Substitutions in a minibinder against an MmcQ/YjbR family protein

The target is an MmcQ/YjbR family DNA-binding protein from an Acidobacteriota bacterium.

Target sequence: MSYEAMRRLALALPGVEEGTCYGTPAWRVAGKLFARLREDGALVLRTDLDERERLMSSDPEAFYVTDHYLAYPWVLVRLSNVRRDRLRALIDSAWQRSAPKTLRADVGPRGKKA

Starting binder sequence: MSRRDRLERRLKRLMREMNRLFLKIELGSENRAILTKAYAFLFYAEFDLDQNPNDDELDKIEAVIEEGRETFREVRRLEREAAQ

A model of the two together, with the target as the first chain:
Amino acid sequence: MSYEAMRRLALALPGVEEGTCYGTPAWRVAGKLFARLREDGALVLRTDLDERERLMSSDPEAFYVTDHYLAYPWVLVRLSNVRRDRLRALIDSAWQRSAPKTLRADVGPRGKKA
Amino acid sequence: MSRRDRLERRLKRLMREMNRLFLKIELGSENRAILTKAYAFLFYAEFDLDQNPNDDELDKIEAVIEEGRETFREVRRLEREAAQ
């Protein structure tokens, strides 16, 4: 996946704003960071610690963590080693973890009112 | 407005200011490394604020914000002097 393709996936989600974090591109929803780009080109995505371990175990060429993120629920992604459909699902999941309930209700089946 | 919400506003304002300062600082410089380290503690504090912190935890977060603000002001001062 290229940076521009990843960027378009993130911006396609409701309420996403592009800004900066550590001086590099970052994506937030309702002020909450769910993705950022590192200076070395790695994508940092919000996840949970269990999912991070599963990702890193199943595909260590694509997914890793550094000491900075170790205790926090983030995973680093080598964009060149992840296919579009998988990356879209991961970005959507990161967004879902950060988006408010009202905004998730507007997105579709997962956020539908009963 | 709750104490948690006031601290969150302060933290986010400081982080936005630091992000703007990052754009002015040369990559690989000592000042950038100092700001990066300070920003990392704010990054952790932002996450911790969303974890329903108690008063003791809020005290620690407030101290992190104040220390970060001091570091931001110092780096900004050093950058202005270097630009003279």

All structures and outcomes here are computed, with effects on binding inferred from predicted complexes and not measured.

Trial 1 makes Y44E in the starting design, the first parent. Y44, on the binder's second helix, hydrogen bonds to the backbone and side chain of target H68 and rests against target H68 and Y72. The predicted verdict is destabilizing for binding. The variant cannot be placed reliably on the target, possibly because glutamate puts a charge where a ring lay between aromatic neighbours.

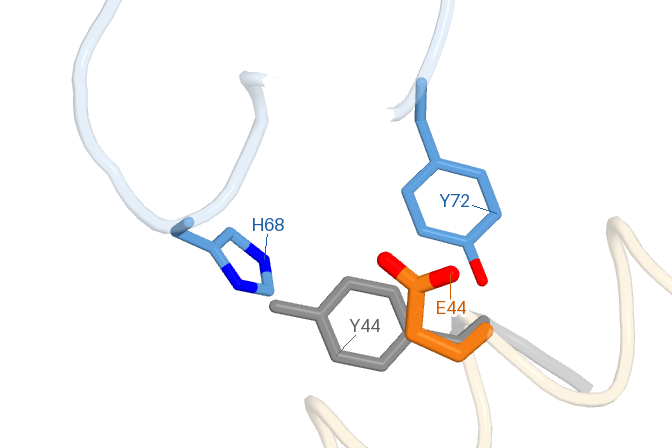
Y44E, overlaid on the parent's pose, near target H68 and Y72, with the old side chain gray, the new one orange and target residues blue. The close-ups each come from a single predicted structure, whose polar contacts are dashed; the discussion ignores those that don't recur across predictions.

Trial 2 makes F43Y. Binder F43, also on helix 2, sits among target C21, L33, Y69 and W74. Modelled binding is weaker than the parent's. No dependable binding mode emerges, and this largely nonpolar pocket may have no room or partner for the added hydroxyl.

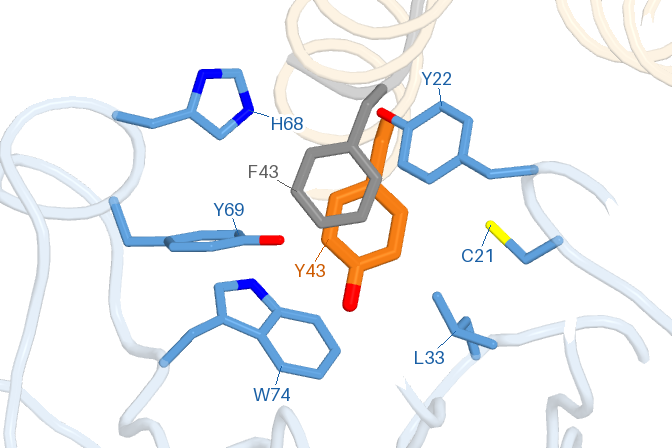
F43Y with target C21, Y22, L33, H68, Y69 and W74.

Trial 3 makes A40D on helix 2, where the alanine only grazes target Y22 and H68. The prediction flags a large affinity gain. D40 lies against both residues and hydrogen bonds to Y22, while binder L23 gains contact with target G23. A short polar side chain seems to fill the gap and supply an acceptor for the tyrosine. The A40D design becomes the parent.

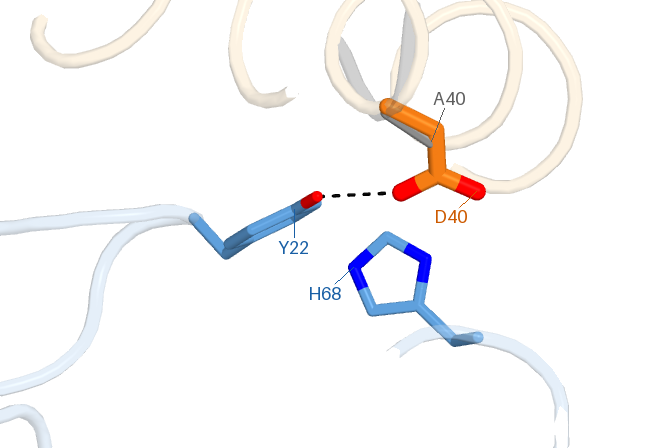
A40D with target Y22 and H68.

Trial 4 makes R32T. Binder R32, on helix 2, forms a salt bridge with target E39 and hydrogen bonds to the backbone of target Y22. In predicted binding, the variant is severely impaired. Its placement is uncertain, and threonine probably lacks the reach and charge to keep either interaction.

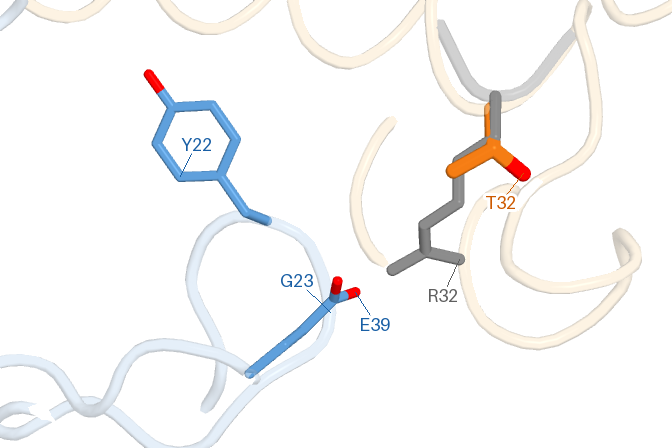
R32T, overlaid on the parent's pose, near target Y22, G23 and E39.

Trial 5 makes N19L. Binder N19, on helix 1, hydrogen bonds to the target backbone at T20 and Y22. Binding is expected to fall far below the parent's. The model finds no convincing arrangement. Leucine is close to asparagine in size but has no amide, so it would likely leave those backbone groups without a partner.

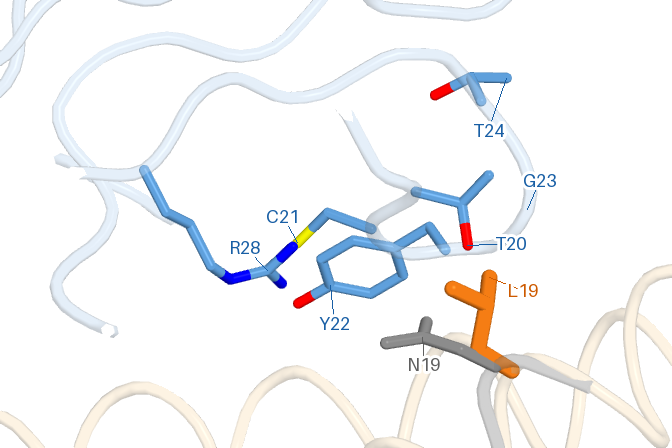
N19L, overlaid on the parent's pose, near target T20, C21, Y22 and G23.

Trial 6 makes D40G, removing the side chain that hydrogen bonds to target Y22 and touches target H68. The computed verdict is destabilizing for binding. Glycine only brushes these residues, and binder L23 loses target G23, although binder D50 gains contact with target K32. This supports a role for the aspartate side chain, though glycine may also loosen the helix.

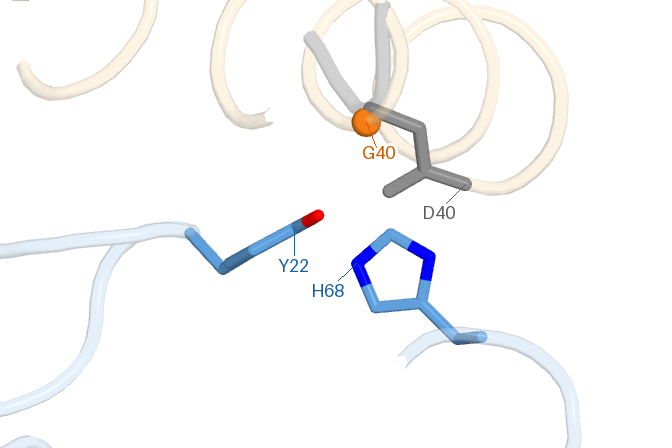
D40G with target Y22 and H68.

Trial 7 makes Y44A, replacing the ring that hydrogen bonds to target H68 and leans on target Y72. Predicted binding is weaker than the parent's. Alanine still touches Y72 but loses all contact with H68. As glutamate also fares poorly here, the site appears to favor a ring that can hydrogen bond.

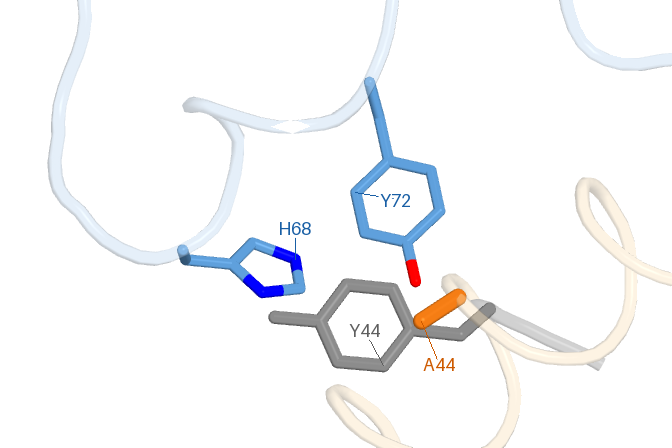
Y44A with target H68 and Y72.

Trial 8 makes D40F at the binder's contact with target Y22 and H68. The model flags a large affinity loss. It gives no trustworthy complex. Phenylalanine cannot reproduce the hydrogen bond to Y22 and is probably too bulky for the space.

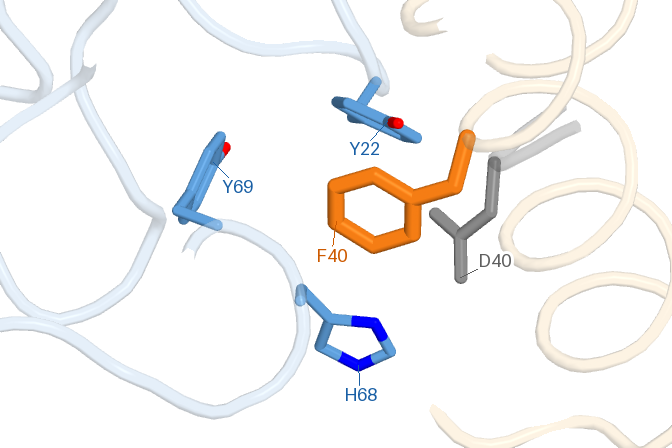
D40F with target Y22, H68 and Y69.

Trial 9 combines R32K and D40E. Binder R32 engages target E39 and the Y22 backbone, while D40 engages the side chains of target Y22 and H68. In predicted binding, the variant is badly impaired. It has no reliable placement even though both charges are kept. Lysine has fewer hydrogen bond donors than arginine, and glutamate is longer than aspartate, so geometry may matter, but the two effects cannot be separated.

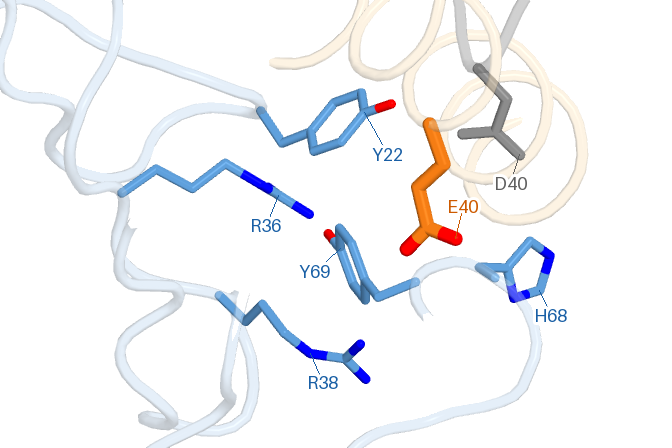
D40E, in the variant also carrying R32K, with target Y22, R36, R38, H68 and Y69.

Trial 10 makes F43H, changing the binder ring held by target C21, L33, Y69 and W74. Binding is expected to decrease relative to the parent. Histidine hydrogen bonds to Y69 and touches it and target Y22, but gives up C21, L33 and W74. The new polar bond apparently does not repay the lost nonpolar contact.

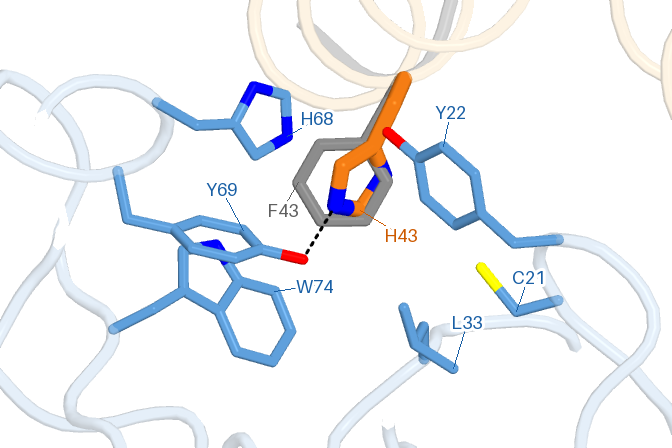
F43H with target C21, Y22, L33, H68, Y69 and W74.

Trial 11 makes F43I in the same target pocket of C21, L33, Y69 and W74. The predicted verdict is strongly destabilizing for binding. Isoleucine keeps only L33 of these and meets target Y22 and R36. Binder D40 and E46 gain salt bridges to target R36 and R28 respectively, binder Y44 reaches target Y69, and binder L23 loses target G23. Hydrophobicity alone seems insufficient, and the pocket probably needs a flat, nonpolar ring.

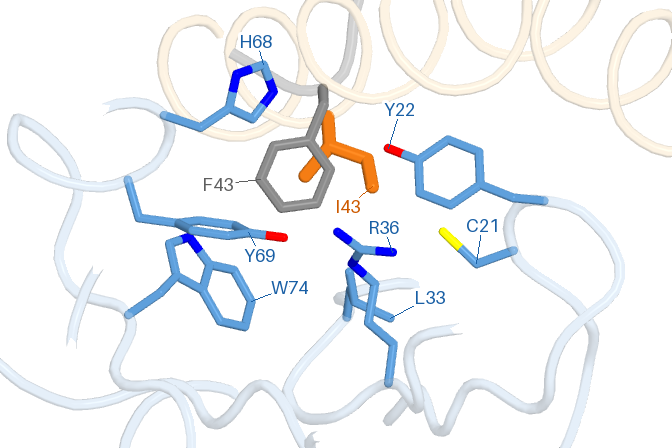
F43I with target C21, Y22, L33, R36, Y69 and W74.

Trial 12 combines L27I and D40L. Binder L27, in a loop, rests on target E39, and D40 hydrogen bonds to target Y22 beside H68. Modelled binding is far weaker than the parent's. The binder's position is left unresolved. Losing the hydrogen bond at position 40 is a plausible cause, but L27I may contribute.

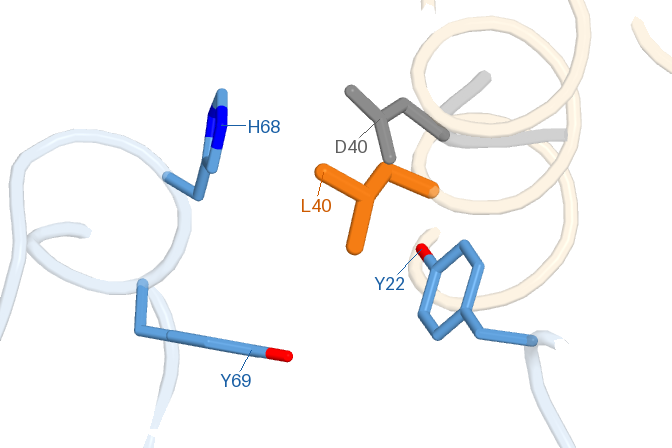
D40L, in the variant also carrying L27I, with target Y22, H68 and Y69.

Trial 13 makes D40Q, again replacing the binder's partner for target Y22 and H68. The prediction flags a large affinity loss. No credible complex results. Glutamine can hydrogen bond but is longer and uncharged, which suggests that polarity alone is not enough. Every variant with a residue larger than aspartate here has fared much worse, consistent with a tight space.

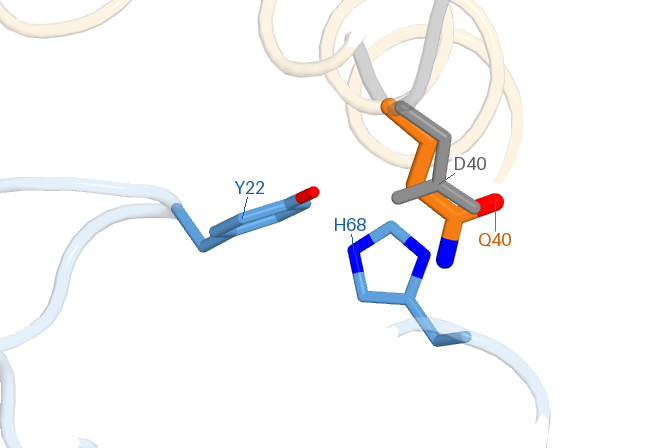
D40Q with target Y22 and H68.

Trial 14 makes F22I. Binder F22, on helix 1, covers target Y22 and G23. In computed binding, the variant is heavily impaired. Its docking is uncertain. Glycine leaves the target backbone exposed, and a flat ring probably covers that surface better than a branched side chain.

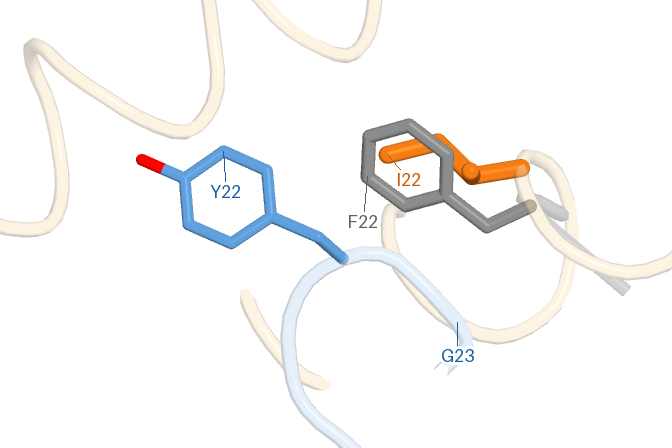
F22I, overlaid on the parent's pose, near target Y22 and G23.

Trial 15 makes N19I, removing the binder amide that bonds to the backbone of target T20 and Y22. Binding is expected to drop sharply from the parent's. As with leucine, the model settles on no reliable complex. The two nonpolar replacements point to the lost hydrogen bonds as the likely cause.

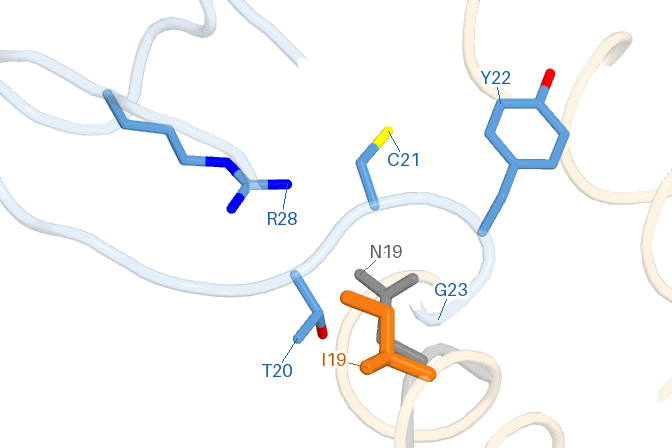
N19I, overlaid on the parent's pose, near target T20, C21, Y22 and G23.

Trial 16 combines E26P and Y44H. Binder E26 is in a loop with no persistent target contact, while Y44 hydrogen bonds to target H68 and lies against H68 and Y72. The predicted verdict is stabilizing for binding. H44 preserves all of the tyrosine's contacts, P26 makes no lasting ones, and binder F43 gains target Y22. Histidine offers a smaller ring that still hydrogen bonds, and proline may stiffen the loop, but neither can be credited alone. Both are carried into the new parent.

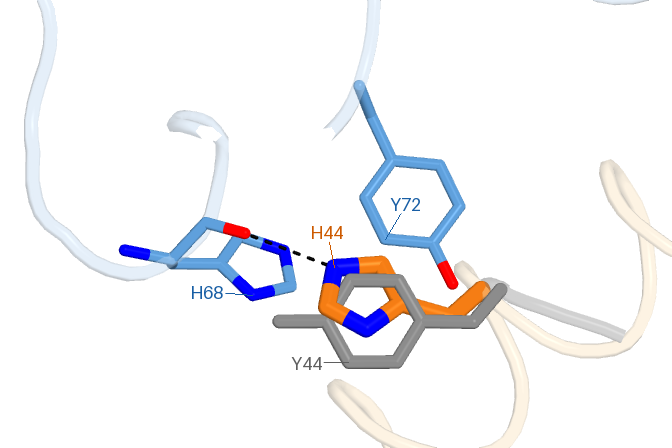
Y44H, in the variant also carrying E26P, with target H68 and Y72.

Trial 17 makes L11I on binder helix 1, where leucine has no lasting contact with the target. Predicted binding is stronger than the parent's. Isoleucine has no such contact either, though binder D48 now touches target Y72. The contacts at position 11 do not explain the gain, which may be indirect. The substitution is kept.

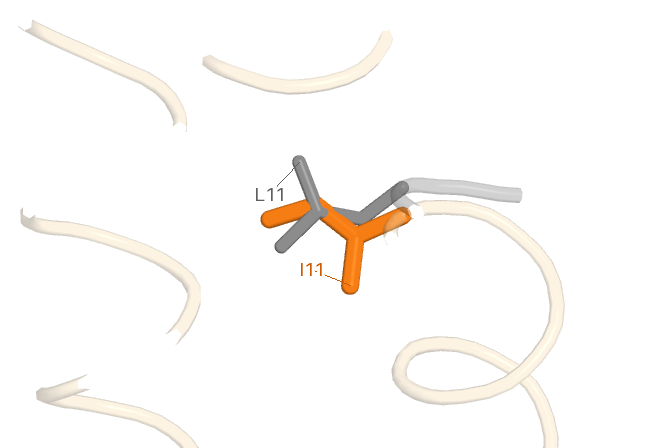
L11I, with no target residue near enough to be drawn.

The best design overall carries L11I, E26P, A40D and Y44H. Its interface is modelled with confidence, and it is predicted to bind far better than the starting design.

Final binder sequence: MSRRDRLERRIKRLMREMNRLFLKIPLGSENRAILTKAYDFLFHAEFDLDQNPNDDELDKIEAVIEEGRETFREVRRLEREAAQ

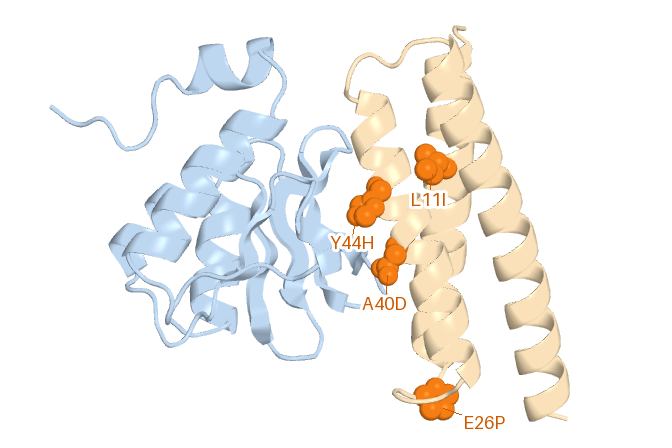
The final complex, with the target pale blue, the binder pale orange and side chains that differ from the start as orange spheres.

The predictions favor a binder that surrounds the target's T20 to G23 segment and covers the nearby aromatic residues. On binder helix 1, they favor asparagine at 19 to bond with the target backbone and phenylalanine at 22 over target Y22 and G23. On helix 2, they favor arginine at 32 for target E39, aspartate at 40 for target Y22, and phenylalanine at 43 for the pocket of target C21, L33, Y69 and W74. Binder position 44 suits a ring that hydrogen bonds to target H68, either tyrosine or, as tested alongside P26, histidine.

Other binder residues complete the modelled interface, though their preferences remain untested: K12 at target G31, L23 at G23, T36 at Y22, Y39 at C21 and Y22, F47 at R46, Y72 and P73, D48 at Y72, and D50 at K32.

In the binder, the predictions argue against aliphatic residues at 19 and 22, threonine at 32, glycine or anything larger than aspartate at 40, polar rings or isoleucine at 43, and alanine or glutamate at 44. Even conservative swaps can lower predicted binding, so shape appears to matter here as much as chemical class.